Student: How does a binder grip a surface where alanine, proline and methionine lie among glutamates and asparagines? The target is an ABM domain-containing protein from Actinomycetota: MHAVVARSTINDFERGRQYLREKGIPSISQAPGFVAAQWVRLDEKTGTSMLTFESEEAANAAAEMLRTNPPAGDAVTINSIEVGEVVERV

The starting design is an 88-residue minibinder: SEEEEEIEEEIEEIEEIVSKLNLSEKKKRTIRVLLKYFGKELKLVKRFVESVASNGGKVDEEVVEEFRRKLSKRSLYAFNAMVRLLAN

Co-folded model of the target and the binder:
Amino acid sequence: MHAVVARSTINDFERGRQYLREKGIPSISQAPGFVAAQWVRLDEKTGTSMLTFESEEAANAAAEMLRTNPPAGDAVTINSIEVGEVVERV
Amino acid sequence: SEEEEEIEEEIEEIEEIVSKLNLSEKKKRTIRVLLKYFGKELKLVKRFVESVASNGGKVDEEVVEEFRRKLSKRSLYAFNAMVRLLAN
């Protein structure tokens, strides 16, 4: 298993949350190799997410899509996108 | 289902073309996953990949824009990612 880890600046939390509910979550739920996802708000302007996939290639595909198509307009700015191995999960 | 088998066969045909391009194995594996996003639009994607192969493996931005206009919004995310991998 591999995960896509993103760090973001939250410019408009409610618009970003609405985007996730209406477009982001439905889309990722159908992604090849998708396992689980969490979007975490660290403070008013800072977010992070972990998108877990069955394989490295599935995570790499999702990461490349995020790099080339930033979601949510200007509601959220993605600052970094990294792919790593999931060492443990429950 | 018959539709899923046709999609998988088309993915295999495109993968054969991609296998002949000068790309790392990591990029080829990533592209195979991206192909699963296109569904019925795989025939358009195949034509694009054929054009890249016919152009010595080089991606022509004018051709990219022509295909972007033909693809659905849903497929554009995967297409943009695939183009970036093919160009690098």
């Amino acid at each position: 298993m591999h995960a896509v880890v993103a760090r973001s600046t939250i410019n408009d939390f409610e618009r970003g949350r609405q985007y996730l509910r209406e477009k982001g979550i439905p889309s990722i739920s159908q992604a090849p190799g998708f396992v689980a996802a969490q979007w975490v708000r660290l403070d008013e302007k800072t977010g992070t997410s972990m998108l877990t996939f069955e394989s490295e290639e599935a995570a790499n595909a999702a990461a490349e899509m995020l790099r080339t198509n930033p979601p949510a307009g200007d509601a959220v700015t993605i600052n970094s996108i990294e792919v790593g191995e999931v060492v443990e999960r429950v | 289902s018959e539709e899923e088998e046709e999609i998988e066969e088309e993915i295999e045909e495109i993968e054969e073309i991609v296998s002949k391009l000068n790309l790392s194995e990591k990029k080829k594996r990533t592209i195979r996953v991206l192909l699963k996003y296109f569904g019925k639009e795989l025939k358009l994607v195949k034509r694009f990949v054929e054009s890249v192969a016919s152009n010595g493996g080089k991606v022509d931005e004018e051709v990219v824009e022509e295909f972007r206009r033909k693809l659905s919004k849903r497929s554009l995310y995967a297409f943009n990612a695939m183009v970036r991998l093919l160009a690098n």

Tutor: It must cover the nonpolar groups while accommodating their polar neighbours. Here, binder helix 2 lies against target A31, P32, A61 and M65, and helix 5 meets target E64, M65, T68 and N69. Every structure and outcome we discuss is a model's prediction, with no assay behind it.

Student: Taking that design as the baseline, is the A78Y/R84E variant a tighter or a looser binder?

Tutor: Far looser, by prediction, with no reliable pose. In the baseline, binder A78 touches target M65, and binder R84 forms a salt bridge with target E64. Tyrosine may crowd the first contact and glutamate may repel E64, but their effects are inseparable here.

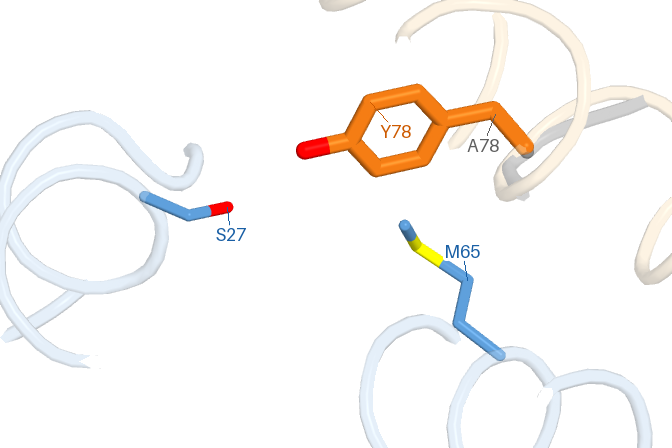
A78Y overlaid on the baseline pose near target S27 and M65, with the old side chain gray, the new one orange and target residues blue. These views use one predicted model apiece and draw its polar contacts as dashes; a bond that most other predictions lack is treated as absent in the text.

Student: Is K36A/Y77M deleterious to binding?

Tutor: No, it is predicted to be neutral, so the baseline stays. Alanine still touches target P32. Methionine keeps the backbone hydrogen bond to target N69 and reaches M65, which binder A78 stops touching. Binder A81 gains a backbone hydrogen bond to target T68. Neither original side chain seems essential.

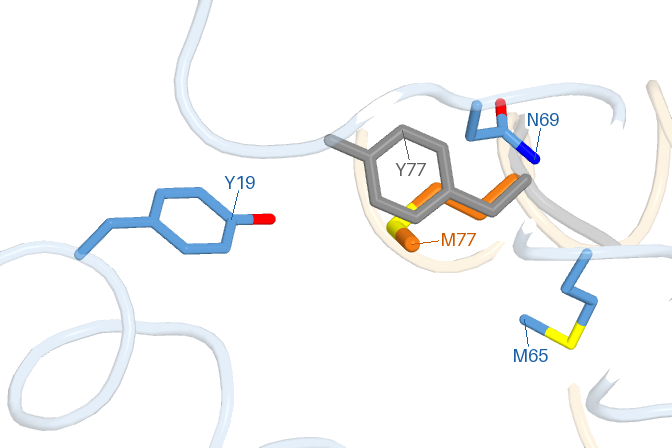
Y77M beside target Y19, M65 and N69.

Student: Is this binder improved by R29K/Y37F?

Tutor: It appears not; predicted binding worsens greatly. Position 29 still grazes target E57, and phenylalanine covers target A31, P32 and M65 as tyrosine does. Binder A78 loses M65, but that is harmless in the previous step, so the contacts don't explain this drop.

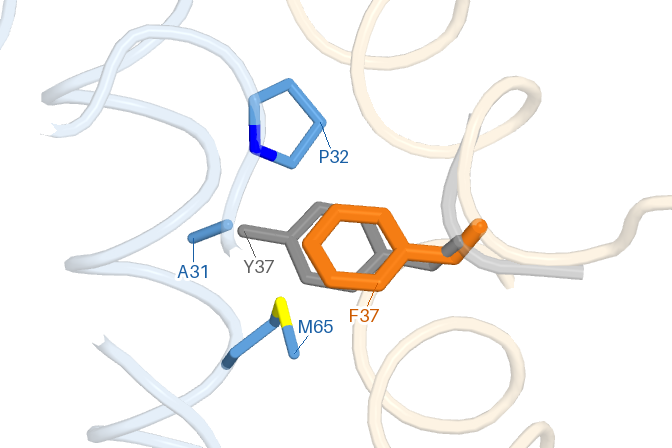
Y37F beside target A31, P32 and M65.

Student: What is your best estimate for L34K/Y37H?

Tutor: It weakens binding sharply, by this estimate, leaving no dependable pose. Binder L34 normally rests on target A61 and M65, next to binder Y37. A charge and a smaller, polar ring probably suit that greasy patch poorly.

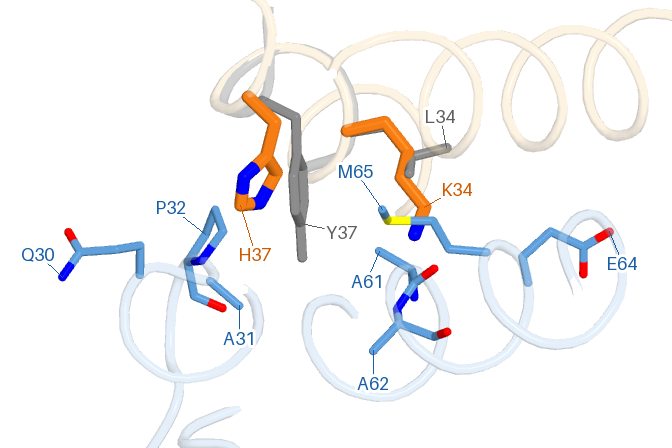
L34K/Y37H overlaid on the baseline pose near target A31, P32, A61 and M65.

Student: Tighter or looser with T30V/R84I?

Tutor: Much looser in the model, and the pose changes. Position 30 moves from target N60 and A61 to A61 and E64. Isoleucine at 84 cannot form the salt bridge and meets target M65 and N69 instead. Losing these polar groups may remove what positions the helices.

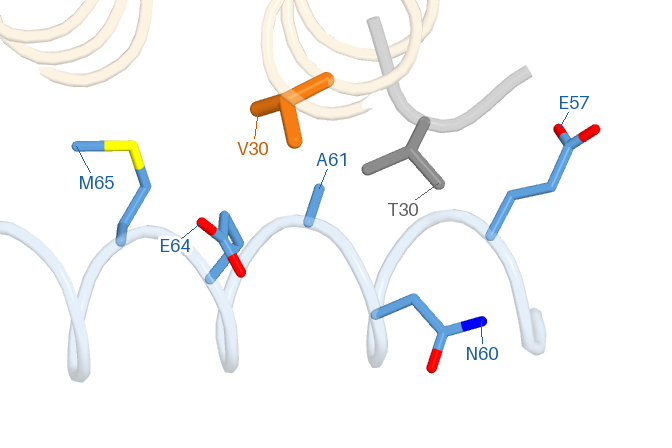
T30V among target N60, A61 and E64.

Student: Does K36N/Y37W harm binding?

Tutor: Yes, severely, by prediction. Asparagine only brushes target P32, while tryptophan retains tyrosine's three partners. Binder A81 gains a backbone hydrogen bond to target T68, and binder A78 loses M65. The larger ring may disturb the fit.

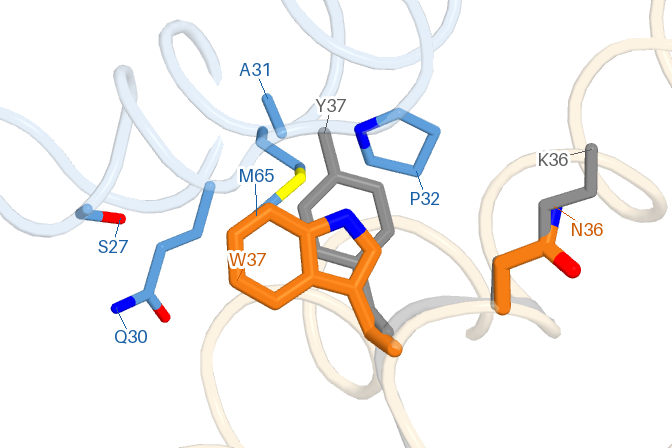
K36N/Y37W near target A31, P32 and M65.

Student: Does A78G/L85F improve the binder?

Tutor: Apparently not; computed binding is far worse. Without alanine's methyl, position 78 almost loses target M65, and glycine can destabilize a helix. Phenylalanine lies against target E64, as leucine does, but is bulkier. Either could be responsible.

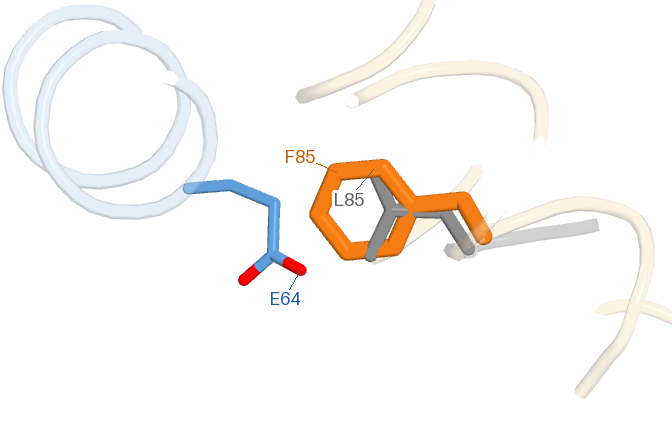
L85F against target E64.

Student: Would you expect E15M/R84H to strengthen, weaken or preserve binding?

Tutor: Strengthen it, by this estimate, and both edits enter the baseline. Histidine replaces the salt bridge to target E64 with a hydrogen bond and still touches T68, so a shorter polar partner appears sufficient. Position 15, in helix 1, has no lasting target contact either way, though it could contribute indirectly.

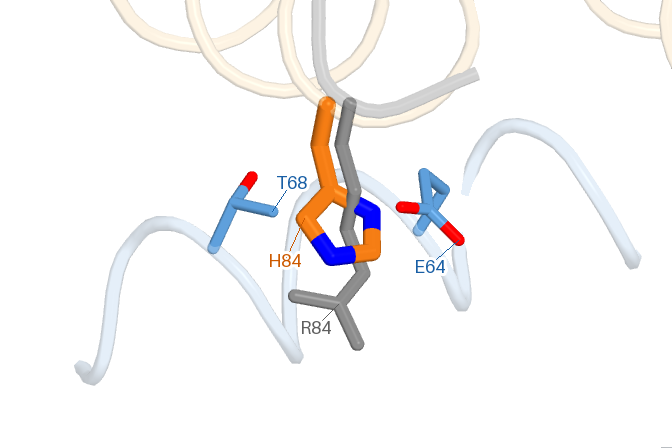
R84H beside target E64 and T68.

Student: Against that baseline, is K73E/Y77Q tighter or looser?

Tutor: Tighter, the model predicts, so both edits carry forward. Glutamine keeps tyrosine's packing and backbone hydrogen bond with target N69, and position 73 makes no stable contact before or after. The gain is not evident from these contacts.

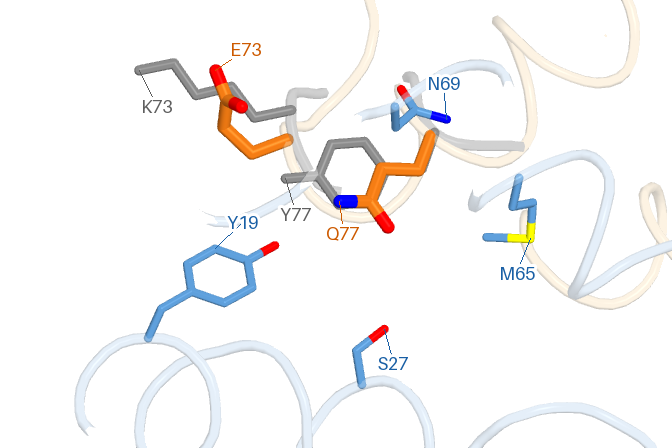
K73E/Y77Q with target Y19, S27, M65 and N69.

Student: Is I14T/K36E deleterious?

Tutor: No, computed binding is about level, and the baseline stands. Position 14 stays off the interface. Glutamate touches target P32 as lysine does, suggesting that charge matters little to this contact.

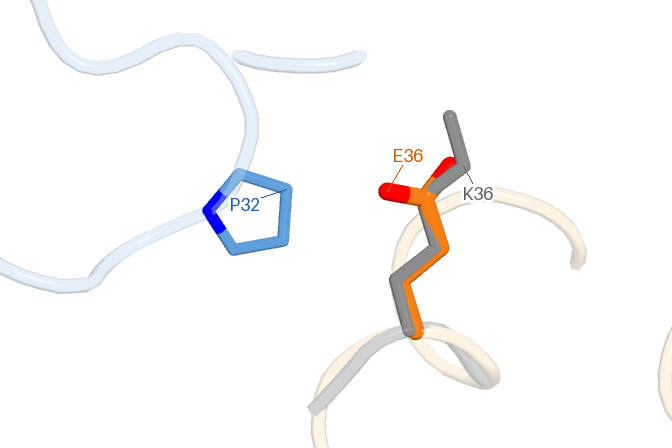
K36E beside target P32.

Student: Is the binder improved by T30N/L85Y?

Tutor: It appears not; predicted binding falls steeply. Asparagine keeps target N60 but loses A61, perhaps for lack of threonine's methyl. Tyrosine stays on target E64. New contacts, including a salt bridge from binder R29 to target E57, do not compensate.

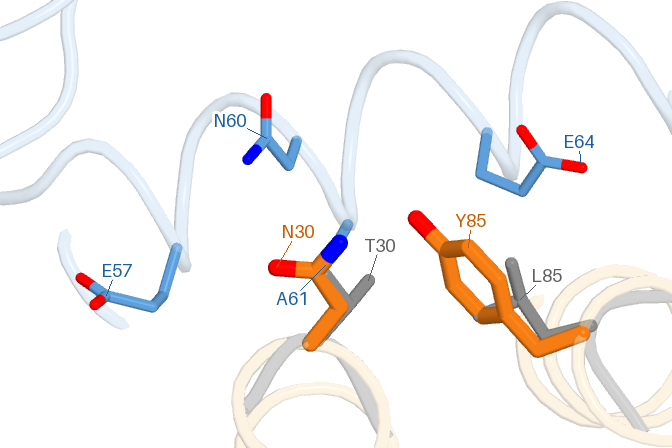
T30N/L85Y near target E57, N60, A61 and E64.

Student: And your estimate for L34M/K36Q?

Tutor: It weakens binding, by this estimate. Methionine keeps target A61 but trades M65 for E64, while glutamine still touches P32. Since position 36 tolerates other replacements, I suspect the loss of leucine's nonpolar contact with M65.

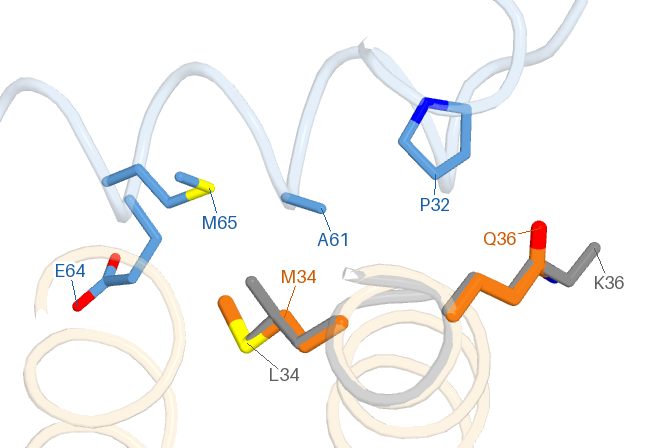
L34M/K36Q near target P32, A61, E64 and M65.

Student: Is K26N/T30Y a tighter or a looser binder?

Tutor: Far looser, as modelled. Position 26 gives up a faint contact with target N60. Tyrosine at 30 keeps N60 but leaves A61 for E57, and binder A78 loses target M65. The ring may be too large for threonine's place.

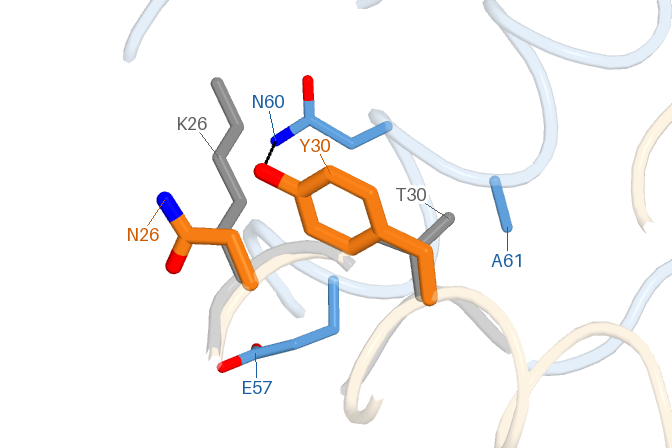
K26N/T30Y near target E57, N60 and A61.

Student: Does E5A/A87Q damage binding?

Tutor: No, it is predicted to be neutral and is not kept. Neither position holds a contact with the target before or after, which fits that result.

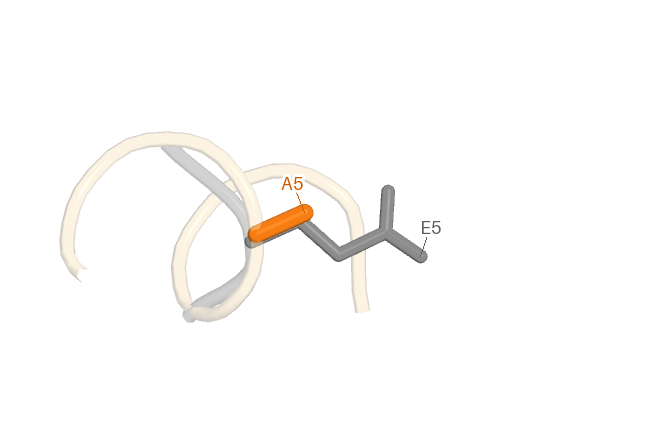
E5A, with no target residue close enough to draw.

Student: Does Y37V/N80T make a better binder?

Tutor: Seemingly not; predicted binding worsens. Valine reaches only target P32, giving up A31 and M65. Threonine touches target T68 and N69 but lacks asparagine's hydrogen bond to N69. Both losses could plausibly cost something.

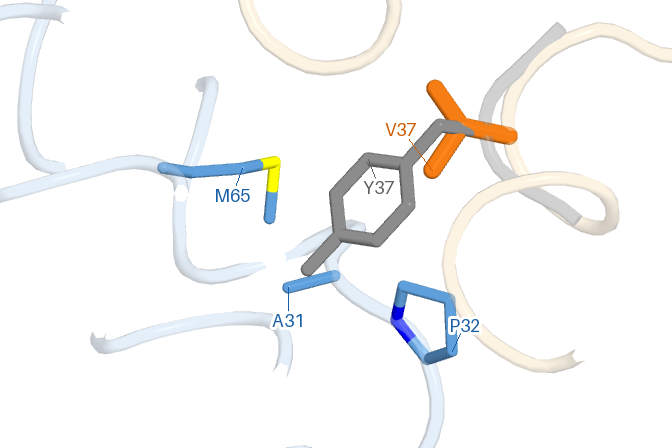
Y37V near target A31, P32 and M65.

Student: Does T30L/Y37W strengthen, weaken or preserve binding?

Tutor: It weakens it greatly, by this estimate. Both new residues keep their predecessors' partners, but binder V33 loses target A58. The added bulk may hold helix 2 away from the surface.

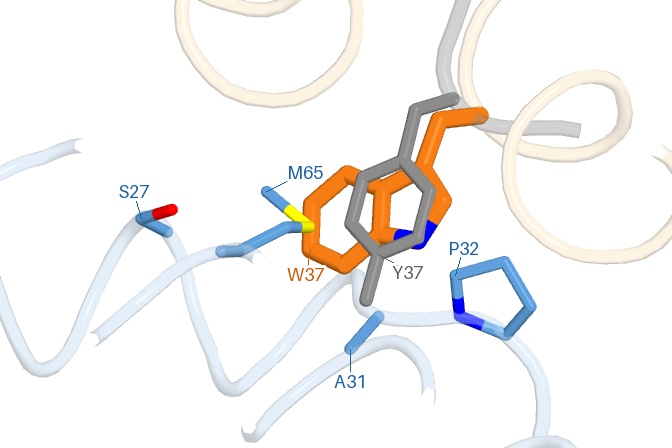
Y37W beside target S27, A31, P32 and M65.

Student: Which design comes out best overall?

Tutor: The one carrying E15M/K73E/Y77Q/R84H, which is predicted to bind better than the start and has a confidently modelled interface: SEEEEEIEEEIEEIMEIVSKLNLSEKKKRTIRVLLKYFGKELKLVKRFVESVASNGGKVDEEVVEEFRRKLSERSLQAFNAMVHLLAN

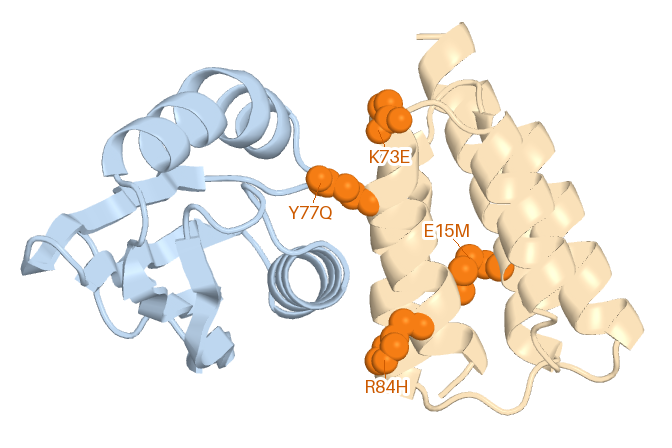
The final complex, with the target pale blue, the binder pale orange and side chains changed from the start as orange spheres.

Student: So what does this target want from a binder?

Tutor: The predictions favor a close-fitting, largely nonpolar centre with polar partners at the edge, though paired edits leave individual roles uncertain. On binder helix 2, that means small T30 against target N60 and A61, V33 against P32 and the neighbouring helix, L34 on A61 and M65, and Y37 spanning A31, P32 and M65. Every variant replacing binder T30, L34 or Y37 fares worse, whereas position 36 is permissive.

On binder helix 5, they favor small A78 and A81 against target M65, and L85 against E64. Binder Q77 and N80 supply hydrogen bonds to target N69, the former involving backbone, and position 84 suits a hydrogen-bond donor for target E64, such as histidine or arginine. They argue against extra bulk at binder 30, 37, 78 or 85, charge at 34, glycine at 78, and an acidic or purely greasy side chain at 84.